User: The target is the CSD domain-containing protein from Rhizoctonia solani.

Target sequence: MALKTGFVKWFNEVQGRGFITPDDGGSDVFVRHTSVVDRGPGRSALREGDRVSFEVSDTPKGPVATSVIKN

Starting minibinder: SIFEVDVEVRSRGRSAEEVVRETEEKVKRAVEEQLRRRGVPAGVMIADDSALRELIARYGSENAEFPAQMKVRVDGREYEVAVFVRLIQ

Computed backbone of the complex, before any changes:
Amino acid sequence: MALKTGFVKWFNEVQGRGFITPDDGGSDVFVRHTSVVDRGPGRSALREGDRVSFEVSDTPKGPVATSVIKN
Amino acid sequence: SIFEVDVEVRSRGRSAEEVVRETEEKVKRAVEEQLRRRGVPAGVMIADDSALRELIARYGSENAEFPAQMKVRVDGREYEVAVFVRLIQ
């Protein structure tokens, strides 16, 4: 519902996947490169330590970050 | 402080418990190998497999890919493991 903020805990640039640690103290949230807004081509959309804004989609396979914007 | 592993497990004709057990053995071996390559060989024990068990119970009878966060214990300390599971019938 509300837009969340946090940091990229780690991101595998080869595989295009990683986790975000929310600022609000919630569980780490899975992120794929395809969820990053205005990403360049390829899978290296995020780096460890990037500050991000994002939404969380609660899926049957767990929470997933969507609409990820680098701040 | 984070381990990342990819595991592939055949699931056709197997119970959820059998799939969980094989997945955990592969995770354990993968983390042990990573520790060995870092020069700090140690035994690895699964400490939290609840997310993995739920996902395998739900998706274990089909082809599926999902991340599961687990915890392992190495020399008395807990570490997070991101496990990228591929189930193949």
């Amino acid at each position: 519902m509300a837009l969340k903020t946090g940091f990229v805990k780690w991101f595998n640039e080869v595989q295009g996947r990683g986790f975000i640690t929310p600022d609000d103290g919630g569980s780490d949230v899975f992120v794929r490169h395809t969820s990053v807004v205005d990403r360049g081509p390829g899978r290296s959309a995020l780096r460890e330590g990037d500050r991000v804004s994002f939404e969380v989609s609660d899926t049957p396979k767990g929470p997933v970050a969507t609409s990820v914007i680098k701040n | 402080s984070i381990f990342e592993v990819d595991v592939e497990v055949r699931s056709r004709g197997r119970s959820a418990e059998e799939v969980v057990r094989e997945t955990e053995e592969k995770v354990k071996r993968a983390v042990e190998e990573q520790l060995r390559r870092r020069g700090v060989p140690a035994g690895v024990m699964i400490a939290d497999d609840s997310a993995l068990r739920e996902l395998i119970a739900r998706y274990g009878s089909e082809n599926a890919e999902f991340p599961a966060q687990m915890k392992v214990r190495v020399d008395g300390r807990e570490y997070e493991v991101a496990v990228f599971v591929r189930l193949i019938q």

Every structure and binding outcome here is computed, not measured.

Is the binder's F84M substitution predicted to weaken or strengthen association with the target?

Expert: It is predicted to weaken it, so the starting design stays. The substitution swaps an aromatic ring on the binder's fourth strand for a flexible chain. Neither version can be placed reliably on the target, so contacts cannot explain the difference.

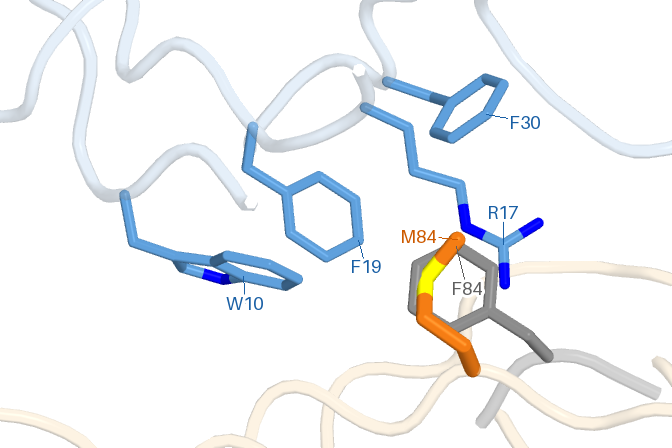
Binder substitution F84M, with the old side chain in gray, the new one in orange, and target residues W10, R17, F19 and F30 in blue. In every panel, a dashed line is a polar contact in that particular model; only those that persist from model to model count as bonds in the text.

User: Is the Y59N mutant expected to bind worse than the starting design?

Expert: No, it is predicted to bind better, and it becomes the best design so far. The binder now has a defined pose, in which N59, on its second helix, hydrogen bonds to the backbone of target P60. A short amide probably suits this spot beside a target loop better than a bulky ring.

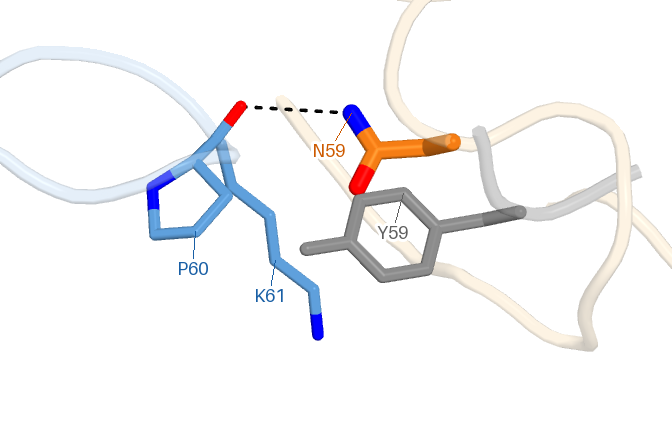
Binder substitution Y59N with target P60 and K61.

User: What's the verdict on E80N?

Expert: Unfavourable, with weaker predicted binding, so E80 stays. This glutamate on the binder's fourth strand forms a salt bridge with target K9, though it also lies near the negatively charged target D28. With neutral asparagine the pose becomes uncertain, suggesting that the attraction outweighs the repulsion.

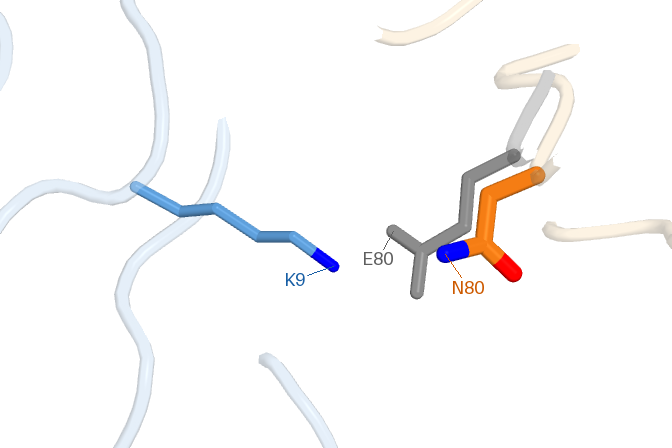
Binder substitution E80N with target K9.

User: Does F84L weaken or strengthen the modelled association?

Expert: It weakens it greatly in the prediction and is dropped. In the best design so far, binder F84 rests against target W10, R17 and F30, while the leucine mutant has no reliable placement. Leucine is hydrophobic too, but probably cannot replace a broad, flat ring among two aromatics and an arginine.

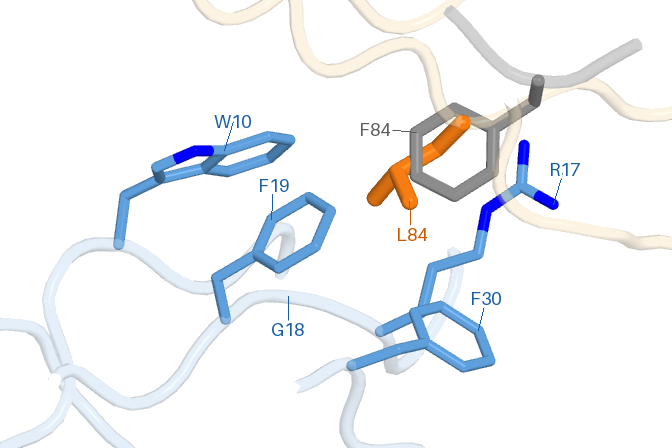
Binder substitution F84L with target W10, R17, F19 and F30.

User: Is P67A predicted to bind worse than the best design so far?

Expert: Yes, its predicted binding is worse, so P67 stays. This proline on the binder's third strand lies against target F19 and F30, and alanine leaves the docking uncertain. A lone methyl group likely covers too little of those aromatic rings.

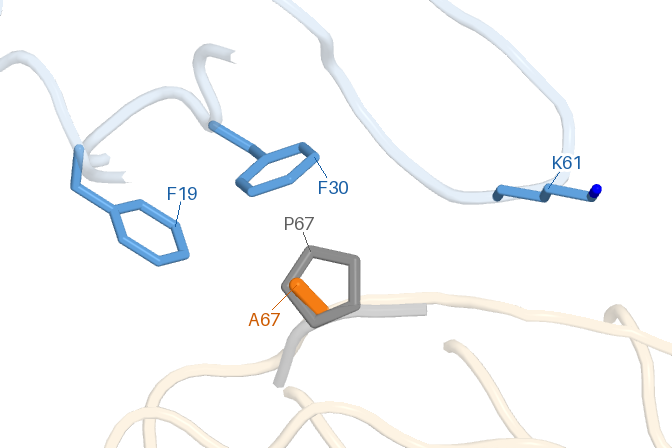
Binder substitution P67A with target F19, F30 and K61.

User: How does Q69Y fare?

Expert: Unfavourably: computed binding weakens, and it is not kept. Q69, on the binder's third strand, contacts target F19 and hydrogen bonds to target D28. Tyrosine yields no dependable pose, perhaps because its rigid ring does not fit where a slender, flexible chain does.

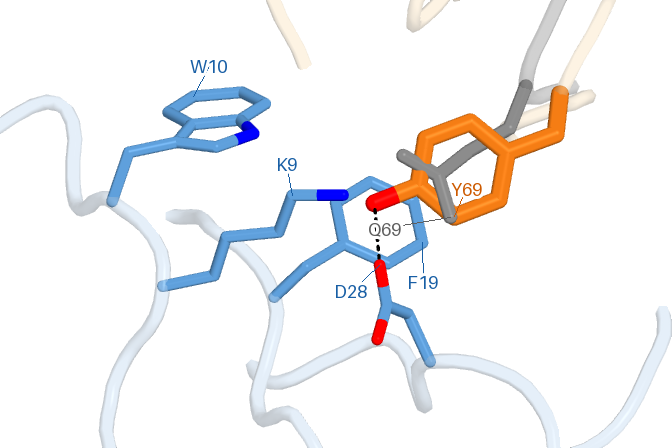
Binder substitution Q69Y with target K9, W10, F19 and D28.

User: Does A51G weaken or strengthen the predicted association?

Expert: It does neither to any clear degree, so A51 stays. At this position on the binder's second helix, neither alanine nor glycine makes a lasting contact with the target, which may be why the methyl group is dispensable.

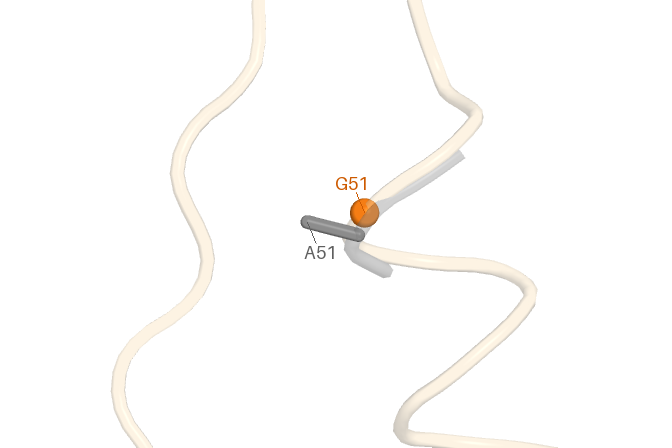
Binder substitution A51G, with no target residue near enough to be drawn.

User: Is Q69M expected to bind worse than the best design so far?

Expert: No, it is expected to bind better, and it is carried forward. Methionine gives up the hydrogen bond to target D28 but stays against target F19, which binder A82 now contacts too. A flexible, nonpolar chain seems to suit this aromatic surface better than polar glutamine or bulky tyrosine.

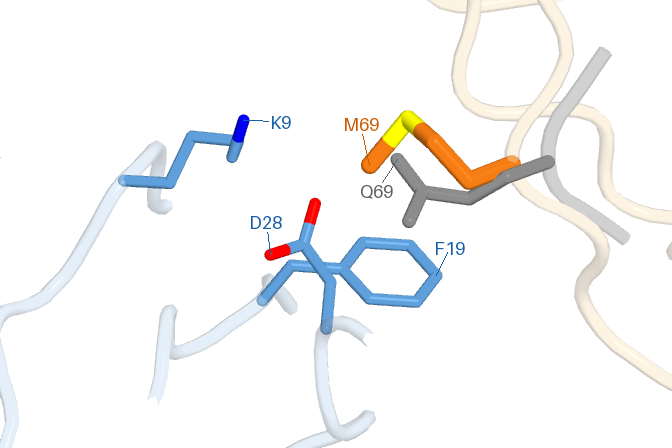
Binder substitution Q69M with target K9, F19 and D28.

User: What's the verdict on A68T?

Expert: Favourable: predicted binding improves, making this the best design so far. A68, on the binder's third strand, has no persistent target contact, and threonine only grazes target F19. So light a touch explains little, though threonine's preference for strands may help steady its neighbours P67 and M69.

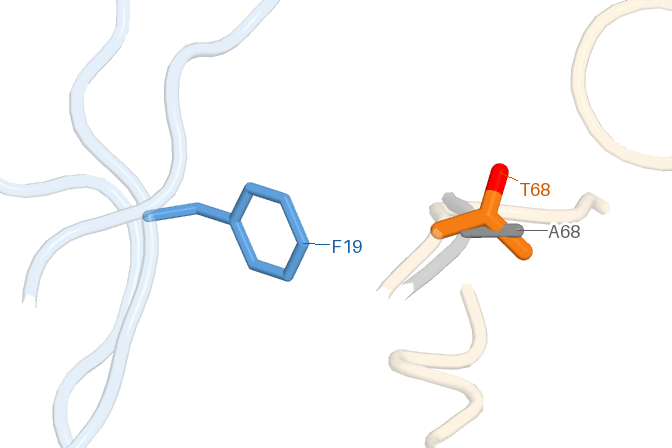
Binder substitution A68T with target F19.

User: Does A51H weaken or strengthen the computed association?

Expert: Neither: predicted binding is about the same, and alanine is retained. Histidine reaches just far enough to brush target S27, whereas alanine has no stable partner on the target. Together with the glycine mutant, this suggests that binder position 51 contributes little to the interface.

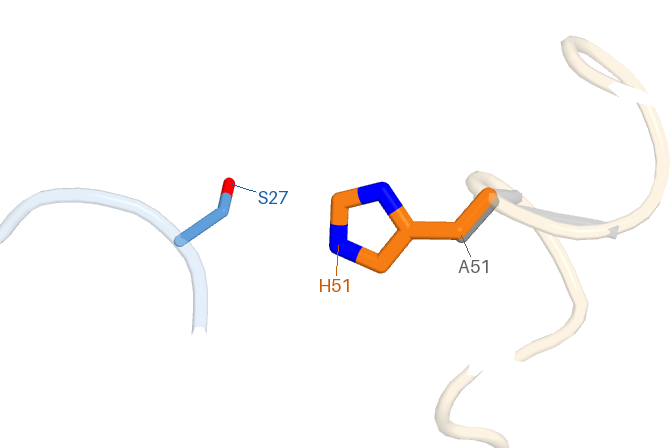
Binder substitution A51H with target S27.

User: Is N59A modelled as binding worse than the best design so far?

Expert: Yes, it is predicted to be far worse, so N59 stays. Alanine's side chain cannot hydrogen bond to the backbone of target P60, and binder L55 also loses its contact with target K61. The asparagine appears to anchor the second helix against this target loop.

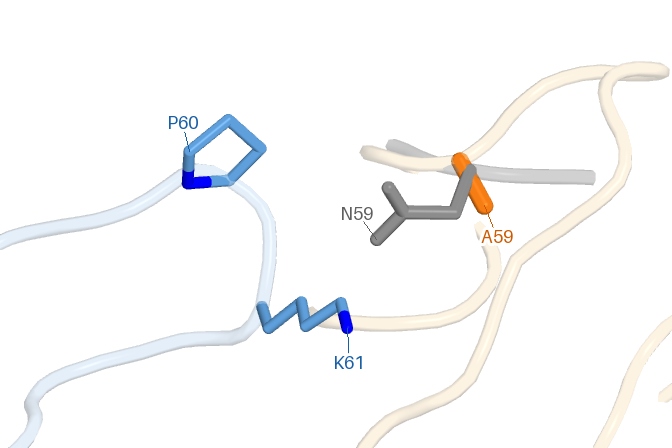
Binder substitution N59A with target P60 and K61.

User: What's the verdict on F84L, now that the binder also carries A68T/Q69M?

Expert: Unfavourable, with much weaker predicted binding, and F84 is kept. Its ring still sits against target W10, R17 and F30, and leucine again leaves the pose unresolved. The gains on the binder's third strand apparently cannot make up for losing it.

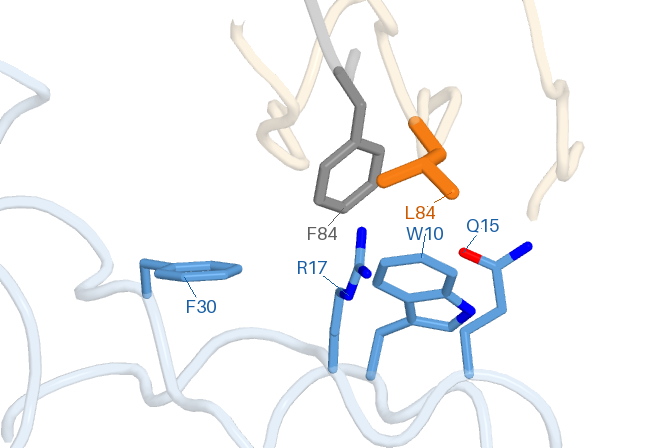
Binder substitution F84L with target W10, Q15, R17 and F30.

User: Does P67D weaken or strengthen the predicted association?

Expert: It weakens it sharply in the prediction and is discarded. Binder P67 now rests on target F30, while the aspartate mutant has no trustworthy placement. Like alanine, aspartate removes the proline ring, and it probably adds the cost of pressing a charge against a nonpolar surface.

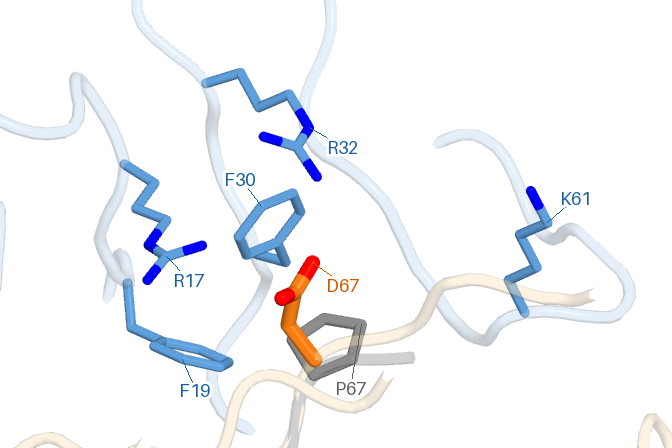
Binder substitution P67D with target R17, F19, F30, R32 and K61.

User: Is A64K expected to bind worse than the best design so far?

Expert: Yes, computed binding is worse, so A64 stays. This alanine on the binder's third strand lightly touches target K61, whereas lysine holds no target contact. Binder R58 gains a salt bridge with target D58, but binder L55 comes away from target K61. Repulsion between the two lysines may shift how the target loop is held.

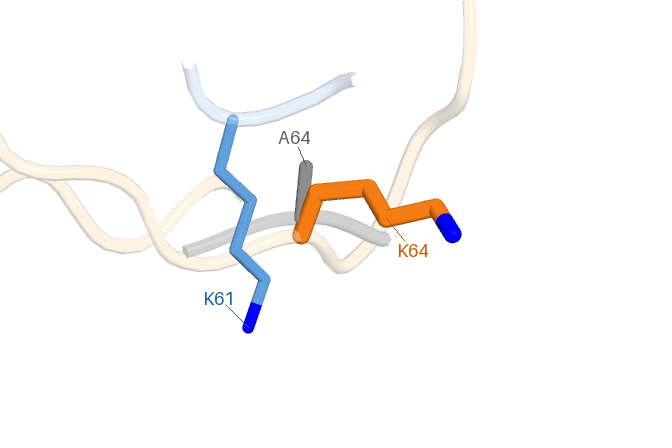
Binder substitution A64K with target K61.

User: How does D6V fare?

Expert: Unfavourably, with weaker modelled binding, so D6 is retained. This aspartate on the binder's first strand forms a salt bridge with target R17, which valine only skims. Binder E4 also stops packing against target N12, so the charge pair may help position the strand.

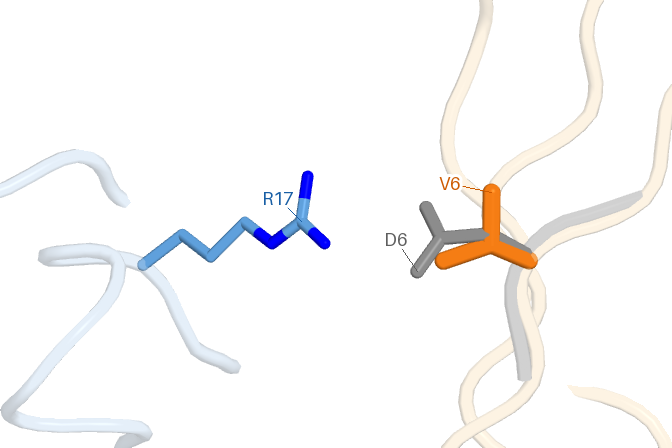
Binder substitution D6V with target R17.

User: Does F66H weaken or strengthen the modelled association?

Expert: It is predicted to weaken it greatly, and F66 stays. This ring on the binder's third strand lies against target K61, and with histidine no clear pose emerges. Lysine has a long hydrocarbon stem, which phenylalanine probably covers better than a smaller, more polar ring can.

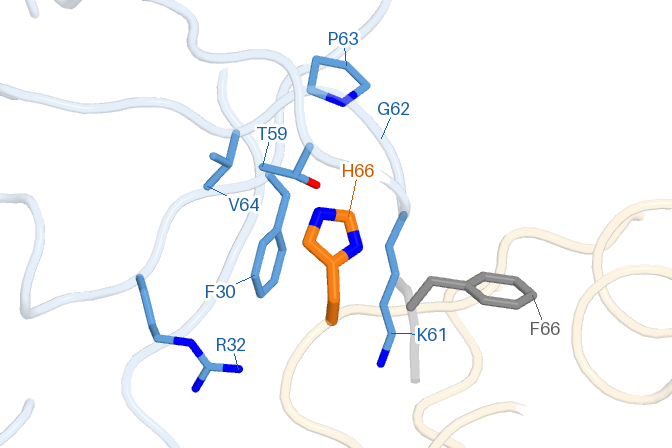
Binder substitution F66H with target residues including F30, R32, T59 and K61.

User: Is E80D predicted to bind worse than the best design so far?

Expert: No, predicted binding is better, and the substitution is kept. Aspartate preserves the salt bridge with target K9, though it no longer packs against that lysine, and the close approach to target D28 disappears. The shorter side chain seems to ease the repulsion while keeping the attraction that asparagine lacks.

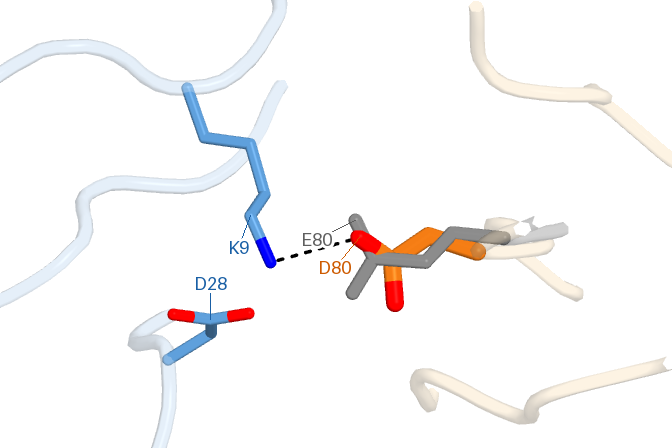
Binder substitution E80D with target K9 and D28.

User: Which design is best overall?

Expert: The one carrying Y59N/A68T/Q69M/E80D. It is predicted to bind far better than the starting design, with a confidently modelled interface.

Final sequence: SIFEVDVEVRSRGRSAEEVVRETEEKVKRAVEEQLRRRGVPAGVMIADDSALRELIARNGSENAEFPTMMKVRVDGREYDVAVFVRLIQ

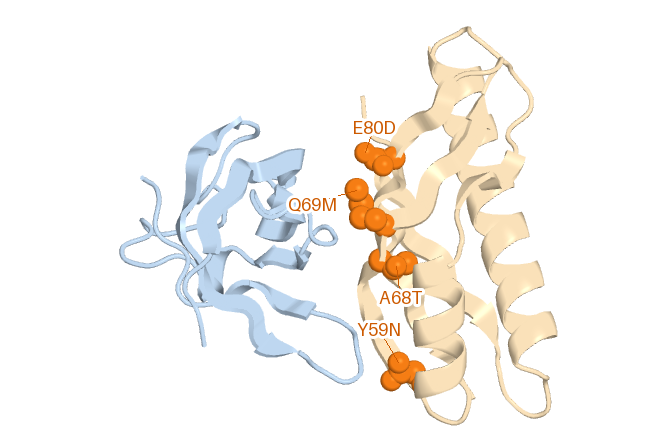
The whole final complex, with the target in pale blue, the binder in pale orange, and side chains that differ from the start as orange spheres.

User: What does this target want from a binder?

Expert: The predictions favour nonpolar cover for the aromatic residues on the target's strands. That means phenylalanine at binder position 84 against target W10, R17 and F30, proline at 67 against target F30, and flexible methionine at 69 against target F19, with threonine beside it at 68. Binder I2 and A82 add packing on target W10, though no mutant tests them.

Around that patch, they favour aspartates at binder positions 6 and 80, paired with target R17 and K9 respectively. Binder E4, also untested, pairs with target R17 and hydrogen bonds to target N12.

At the target loop containing P60 and K61, they favour asparagine at binder position 59 for a backbone hydrogen bond and phenylalanine at 66 against the lysine. Binder L55 adds packing there, and binder R58 adds hydrogen bonds to the loop's backbone.

Binder position 51 tolerates both replacements tried. Elsewhere on the binder, the predictions argue against losing the ring at 84 or 67, a small polar ring at 66, tyrosine at 69, tyrosine or alanine at 59, neutral side chains at 6 or 80, and lysine at 64 beside target K61.